# Substitutions in a minibinder against a phage head-tail connector protein

The target is the phage gp6-like head-tail connector protein from Aeromonadaceae.

Target sequence: MLLITVAEAKAQCRIEPDEVDEDALLTGLIEAAISHIQSDINKPLVAVGEEGQVLTPALKLAALLLIGHWYTNREAVVTGTIATTLPLAYESLIHPYREIVVG

Starting minibinder: SAEDKAIVEMAQALKEAVEYVERKAKEGESPEKLLRAFQLFMGMALFILVMAPAEKFPKTRKFLFKLKKRIGKSIDELEEIIANN

Structure prediction before any mutation:
């Protein structure tokens, strides 16, 4: 179910690959990022070949951005305040996916 | 080759995201929100560079270094605007 690996989340957060103390936190942040994007675009995020929105390179960058943002602001995530201040960079990556893709 | 394509597409997605924020700047968006966005784009550029070894991605890395310079110029300009306010 993790479309983003803990190793990728560690790279985003500048955590050493063999440091495992925060693996549970990072797993939770990955799950939160996927859930947030799915809610934002109103579609399930899926692997290639499944029904839903494929996690494209742009959406992967968006998810990694959320993971890094929330990791840096861990106190705000615990209190729930960070959700009201999503960065404009996130908007720049997500906005094309909020509409029905005409293809 | 699928991994190669994804890295190139990430670099292109970052460029498009930068262009989106540049349009927001023309529309009068808050300098503080703009600065934060460009700082995050700088981090994304570095992330993609880690994934793009120079031997395999010379063109993509050149593209990313040019984009980093563009982002850095925007950061410098915004920091000056905010400092003078």
């Amino acid at each position: 179910m993790l479309l983003i690996t803990v190793a990728e989340a560690k790279a985003q957060c500048r955590i050493e690959p063999d440091e495992v103390d925060e693996d549970a936190l990072l797993t939770g942040l990955i799950e939160a990022a996927i859930s947030h994007i799915q809610s934002d675009i109103n579609k399930p995020l899926v692997a290639v070949g499944e029904e839903g929105q494929v996690l494209t390179p742009a959406l992967k960058l968006a998810a990694l951005l959320l993971i890094g943002h929330w990791y840096t602001n861990r106190e705000a995530v615990v209190t729930g305040t960070i959700a009201t201040t999503l960065p404009l960079a996130y908007e720049s990556l997500i906005h094309p996916y909020r509409e029905i893709v005409v293809g | 080759s699928a991994e190669d394509k994804a890295i190139v597409e990430m670099a292109q997605a970052l460029k498009e995201a930068v262009e989106y924020v540049e349009r927001k700047a023309k529309e009068g968006e808050s300098p503080e929100k703009l600065l934060r966005a460009f700082q995050l784009f700088m981090g994304m550029a570095l992330f993609i560079l880690v994934m793009a070894p120079a031997e395999k991605f010379p063109k993509t890395r050149k593209f990313l270094f040019k984009l980093k310079k563009r982002i850095g110029k925007s950061i410098d300009e915004l920091e000056e605007i905010i400092a003078n306010n």

All structures and outcomes here are computed predictions, with no experimental confirmation.

1. Binder Glu55 lies in a loop and makes no lasting contact with the target. Is Glu55 to Gly an upgrade or a downgrade for predicted binding? Neither; it is a sideways move, and the starting sequence remains the working design. Gly makes no lasting contact either, which probably explains the indifference.

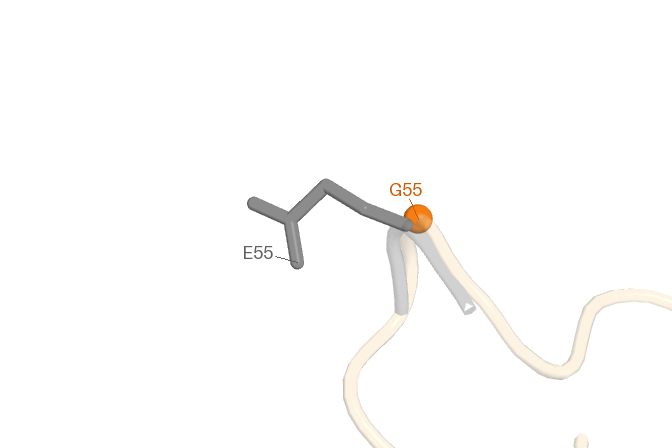
Glu55 to Gly, with the old side chain gray and the new one orange; target residues, otherwise blue, are too distant to be drawn. Here and below, any dashes link polar atoms that lie close in one sampled model; the discussion ignores those that don't recur across predictions.

2. Tyr20, on the binder's first helix, rests against target Glu91, Ser92 and His95. What should we expect from Tyr20 to Leu? Binding is likely to be greatly impaired. The candidate cannot be placed reliably on the target, so we can only infer that this helical patch needs a broad ring.

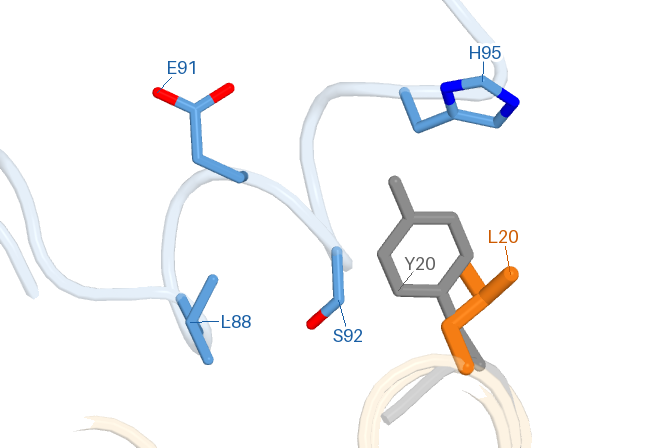
Tyr20 to Leu, with target Leu88, Glu91, Ser92 and His95.

3. Gln39, on the binder's second helix, has no consistent partner on the target. Is predicted binding better after Gln39 to Glu? Not better; about the same. Glu also finds no partner, so the added charge seems to matter little.

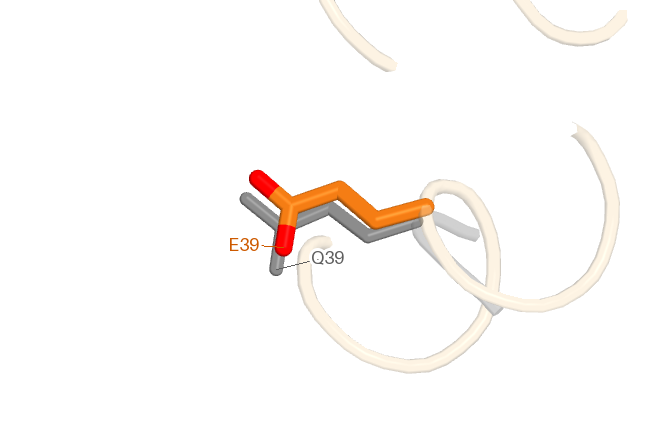
Gln39 to Glu, with no target residue near enough to draw.

4. Ala13, on the binder's first helix, touches target Ala58. Is Ala13 to Gln an upgrade or a downgrade? A predicted downgrade. Gln still touches Ala58, but a spot where two alanines meet probably has little room for a long polar side chain.

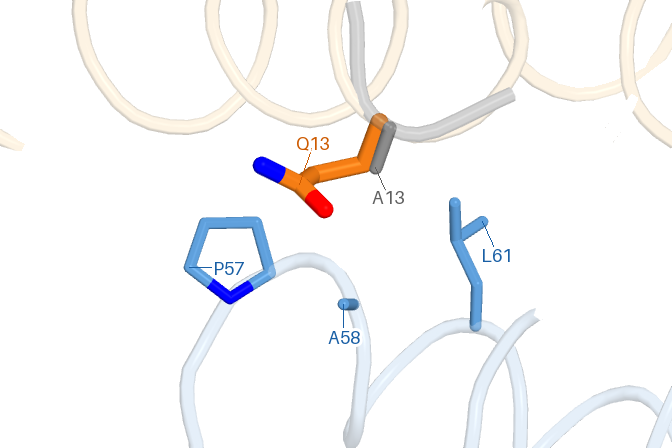
Ala13 to Gln, with target Pro57, Ala58 and Leu61.

5. Ala6, early in the binder's first helix, only grazes target Pro57. Is binding expected to be better after Ala6 to Glu? Better, yes, and Glu6 enters the working design. It forms a salt bridge with target Lys60, which apparently outweighs the loss of contact between binder Lys24 and target Leu88.

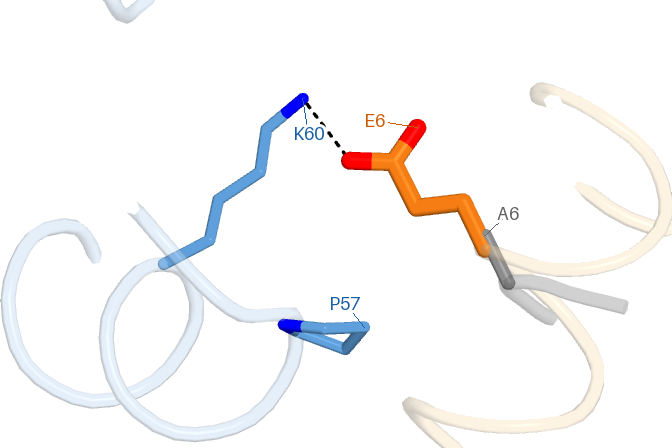
Ala6 to Glu, with target Pro57 and Lys60.

6. With binder Glu6 now paired to target Lys60, what should Glu6 to Leu do to binding? Likely impair it, so Glu stays. Leu lies against target Pro57 and Lys60, while binder Phe47 gains target Gln12 and binder Met10 loses Lys60. Nonpolar contact alone seems a poor replacement for the charge pair.

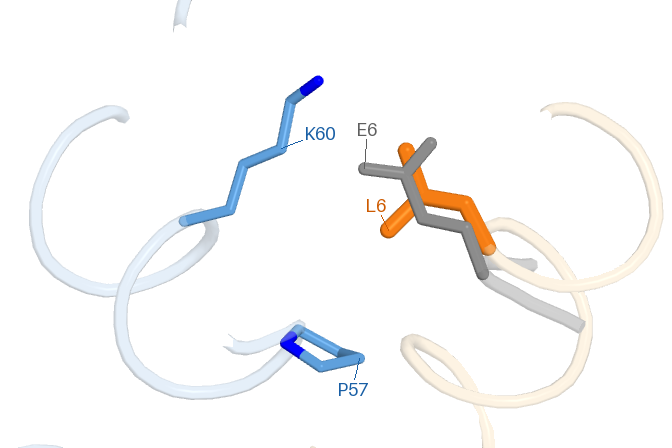
Glu6 to Leu, with target Pro57 and Lys60.

7. Val21, on the binder's first helix, sits against target Leu88. Is Val21 to Phe a step up or down? A large step down in the prediction, which yields no dependable arrangement of the complex. Both side chains are hydrophobic, so the likely trouble is the ring's bulk.

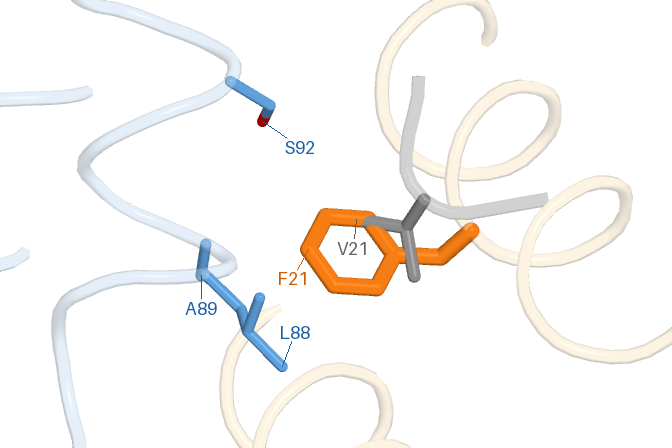
Val21 to Phe, with target Leu88, Ala89 and Ser92.

8. Phe41, on the binder's second helix, covers target Ala89. How should binding compare after Phe41 to Leu? It is likely comparable, and Phe stays. Leu keeps the Ala89 contact, suggesting that the ring is dispensable. Elsewhere, binder Lys24 and Phe47 reach target Leu88 and Gln12 respectively, and binder Met44 trades target Leu93 for Leu61.

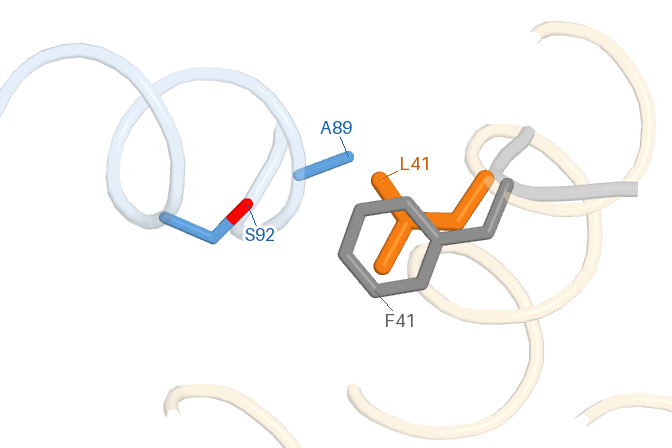
Phe41 to Leu, with target Ala89 and Ser92.

9. Met10, on the binder's first helix, lies across target Pro57, Lys60 and Leu61. Is predicted binding better after Met10 to His, or not? Not. It is far worse. His keeps Pro57 and Leu61 but loses Lys60, and binder Glu6 loses its salt bridge too. A rigid polar ring probably fits this surface poorly and unsettles the neighboring charge pair.

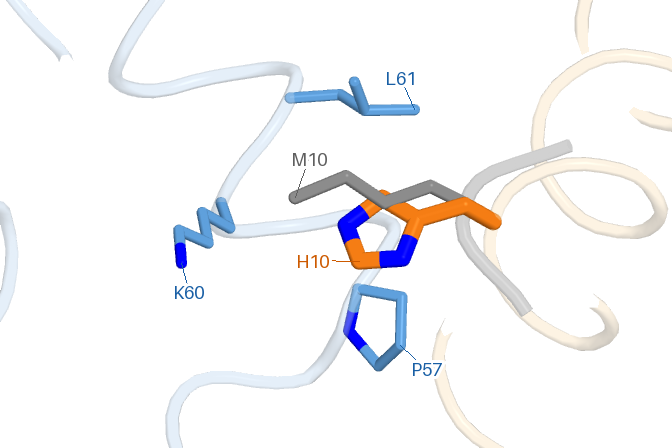
Met10 to His, with target Pro57, Lys60 and Leu61.

10. Return to binder Phe41, against target Ala89. Is Phe41 to Glu an upgrade or a downgrade? A computed downgrade. Glu gives up Ala89 for a hydrogen bond to target Ser92, and binder Lys24 regains target Leu88. That bond probably cannot repay the cost of partly burying a charge where either Phe or Leu serves.

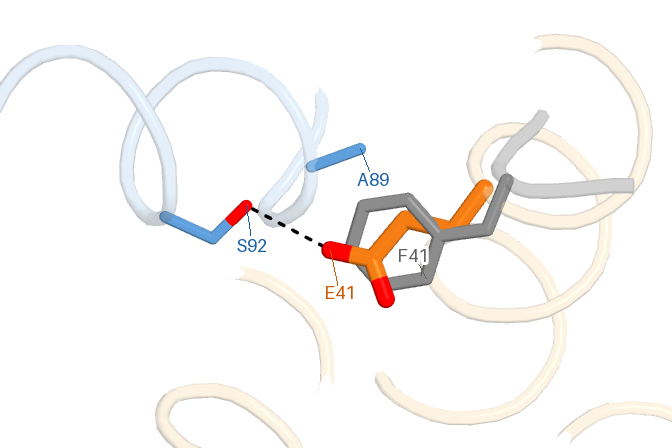
Phe41 to Glu, with target Ala89 and Ser92.

11. Ile48, on the binder's second helix, has no persistent target contact in the current working design. What do we expect of Ile48 to Leu? Binding is likely comparable, and Ile stays. Leu likewise holds no contact, though binder Phe47 picks up target Gln12. Such similar side chains seem interchangeable here.

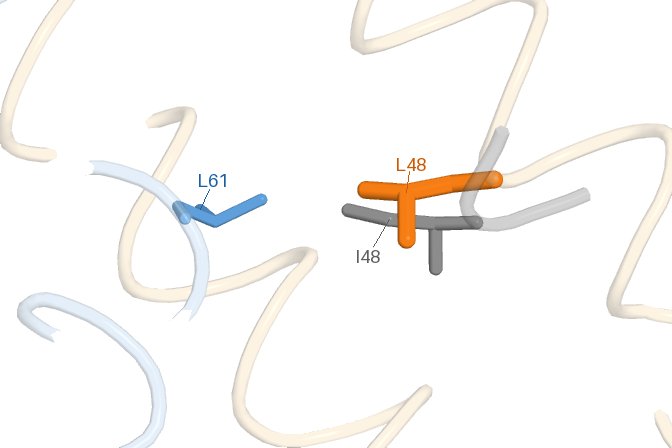
Ile48 to Leu, with target Leu61.

12. Consider binder Glu6 again, with its salt bridge to target Lys60. Is modelled binding better after Glu6 to Tyr? Not better; essentially unchanged, so Glu remains. Tyr hydrogen-bonds to the backbone of target Leu55 and leans on Thr56, Pro57 and Lys60, while binder Lys24 regains target Leu88. Glu and Tyr each make a polar interaction that Ala and Leu cannot, which may explain their advantage.

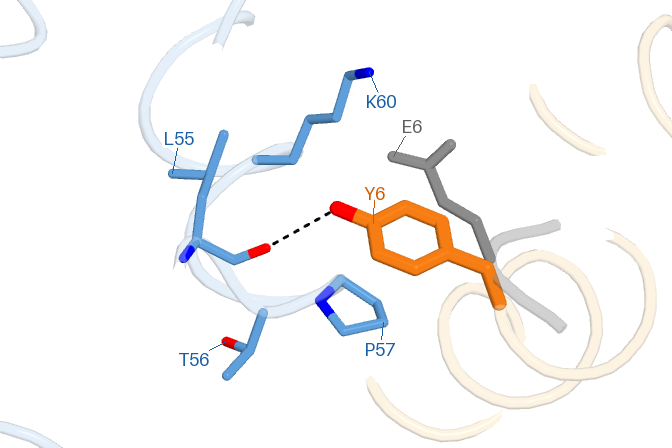
Glu6 to Tyr, with target Leu55, Thr56, Pro57 and Lys60.

13. Met44, on the binder's second helix, touches target Leu65 and Leu93. Is Met44 to Leu an upgrade or a downgrade? A predicted upgrade, and Leu44 joins the working design. It settles against target Leu61 and Leu65. Binder Lys24, Leu40 and Phe47 gain target Leu88, Leu65 and Glu8 respectively, although binder Met10 loses target Lys60. The compact, branched side chain may seat the binder more snugly among the target's leucines.

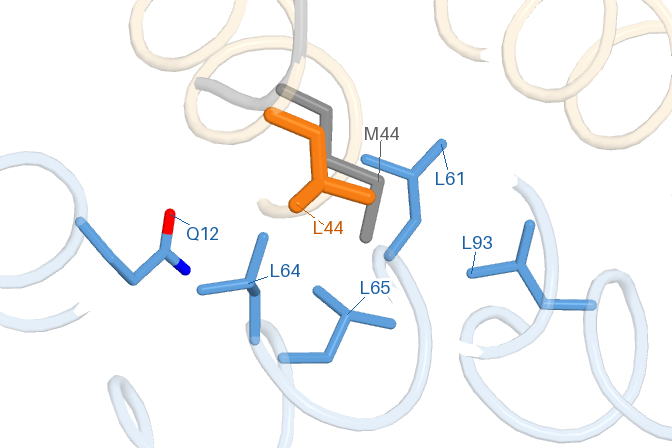
Met44 to Leu, with target Gln12, Leu61, Leu64, Leu65 and Leu93.

14. Binder Tyr20 still meets target Glu91, Ser92 and His95. What is the outlook for Tyr20 to Trp? Binding is likely comparable, so Tyr stays. Trp keeps those contacts, hydrogen-bonds to His95 and reaches target Leu88, which binder Lys24 releases. Given the result with Leu, an aromatic face seems to be what counts.

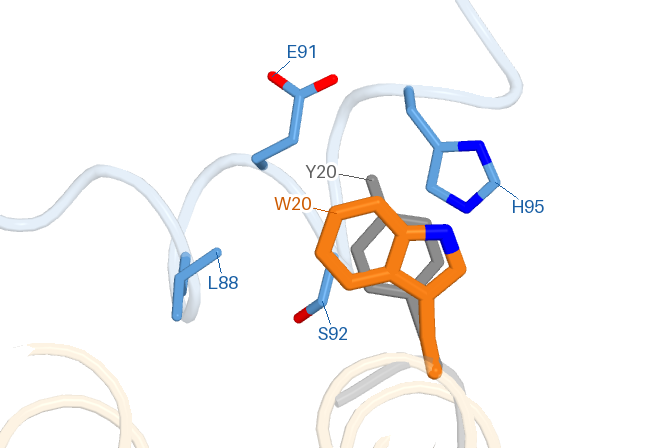
Tyr20 to Trp, with target Leu88, Glu91, Ser92 and His95.

15. Leu46, on the binder's second helix, just brushes Arg14 in a target loop. Is predicted binding better after Leu46 to Asp? Better, yes, and Asp46 is carried forward. It forms a salt bridge with Arg14, and since the other contacts hold steady, that charge pair is the likely cause.

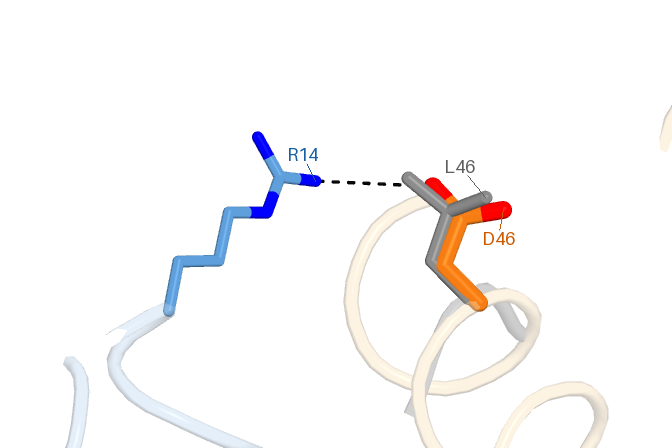
Leu46 to Asp, with target Arg14.

16. With Asp46 in the binder, its Tyr20 touches target Ser92 and His95. Is Tyr20 to Trp a step up or down in this setting? Neither; the prediction moves sideways, and Tyr remains. Trp adds target Leu88 and Glu91 and a hydrogen bond to His95, while binder Lys24 again loses Leu88. The gains and the loss may roughly cancel.

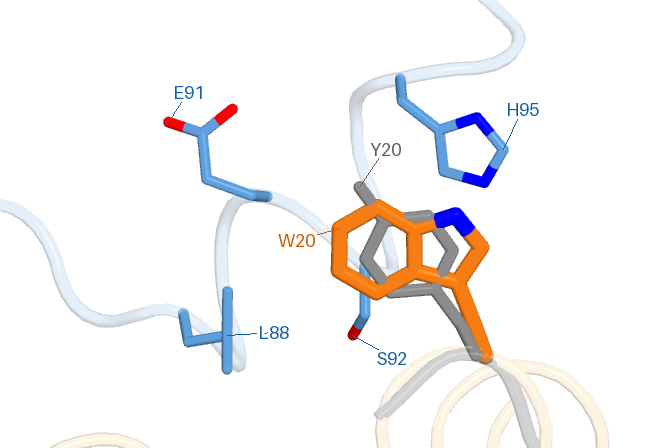
Tyr20 to Trp, with target Leu88, Glu91, Ser92 and His95.

17. Leu40, on the binder's second helix, contacts target Leu65, Pro87 and Ala89. What should Leu40 to Asp do to binding? Likely little, and Leu stays. Asp keeps Leu65 and Ala89 but drops Pro87, and binder Lys24 loses target Leu88. The contacts do not explain why a charge is tolerated here.

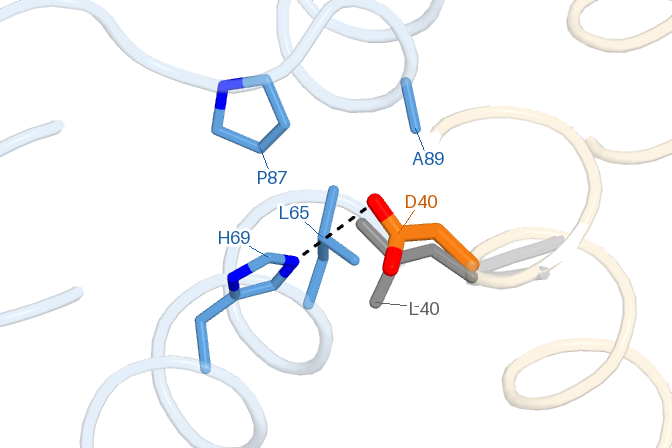
Leu40 to Asp, with target Leu65, His69, Pro87 and Ala89.

18. Binder Leu44 rests on target Leu61 and Leu65. Is computed binding better after Leu44 to Tyr, or not? Not. It is much worse. Tyr touches target Gln12, Leu61, Leu64 and Leu65 and hydrogen-bonds to the backbone of Leu61 and Leu65, while binder Met10 regains target Lys60. But binder Asp46 loses its salt bridge, and binder Lys24 and Leu40 lose target Leu88 and Leu65 respectively. The large ring probably wedges other parts of the interface apart.

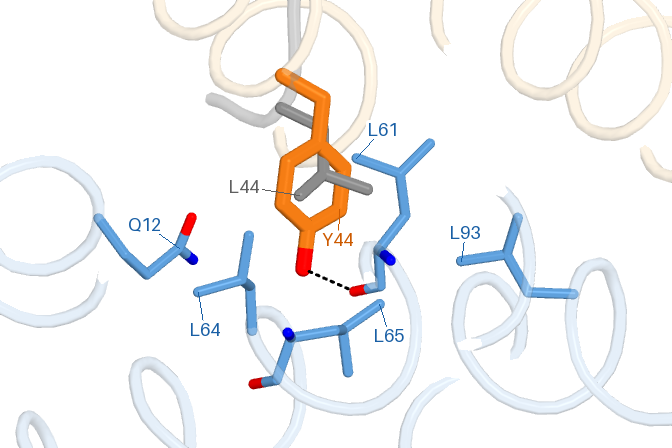
Leu44 to Tyr, with target Gln12, Leu61, Leu64, Leu65 and Leu93.

19. Binder Leu40 still spans target Leu65, Pro87 and Ala89. How should binding compare after Leu40 to Ile? It is likely comparable, and Leu stays. Ile keeps the same partners, while binder Met10 gains target Lys60 and binder Leu44 loses target Leu61. Together with the Asp result, this suggests a permissive position.

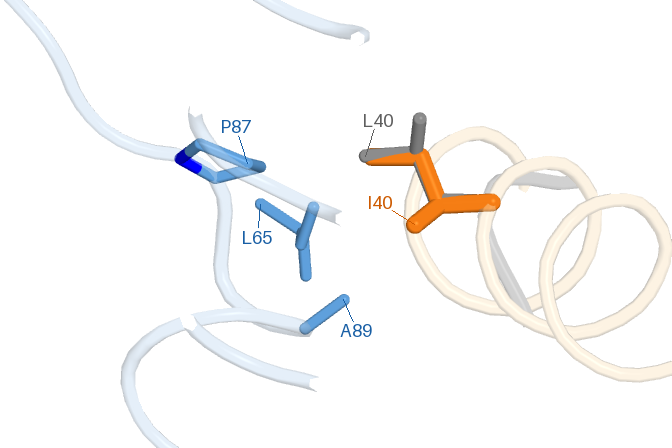
Leu40 to Ile, with target Leu65, Pro87 and Ala89.

The best design overall carries Ala6 to Glu, Met44 to Leu and Leu46 to Asp. It is predicted to bind far better than the start, with a confidently modelled interface.

Final sequence: SAEDKEIVEMAQALKEAVEYVERKAKEGESPEKLLRAFQLFMGLADFILVMAPAEKFPKTRKFLFKLKKRIGKSIDELEEIIANN

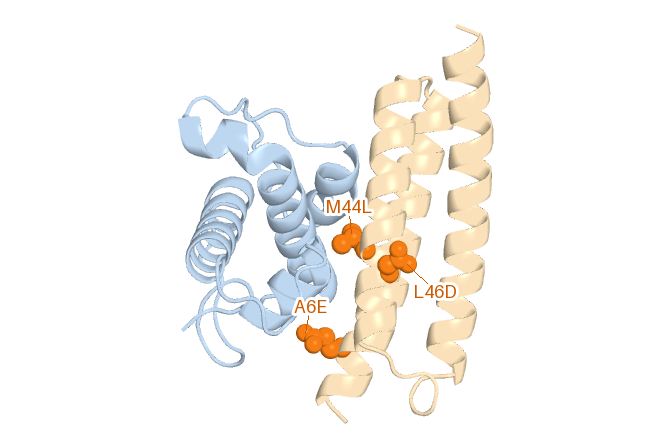
The final complex, with the target pale blue, the binder pale orange and binder Glu6, Leu44 and Asp46 as orange spheres.

What, then, does this target want from a binder? The predictions favor two helices laying well-fitted nonpolar side chains on its leucine-rich surface. On the binder, that means flexible Met10 against target Pro57 and Leu61, compact Leu44 against target Leu61 and Leu65, and small Ala13 and Val21 against target Ala58 and Leu88. They also favor an aromatic ring at binder position 20, beside target Ser92 and His95, and Phe or Leu at position 41, over target Ala89.

Around this core, the predictions favor acidic residues at binder positions 6 and 46, paired with target Lys60 and Arg14, with Tyr a comparable option at 6. Binder positions 39, 40, 48 and 55 tolerate the substitutions tried. The changes to avoid, by these predictions, are added bulk at 13, 21 or 44, His at 10, Glu at 41, and giving up the ring at 20 or the polar interaction at 6.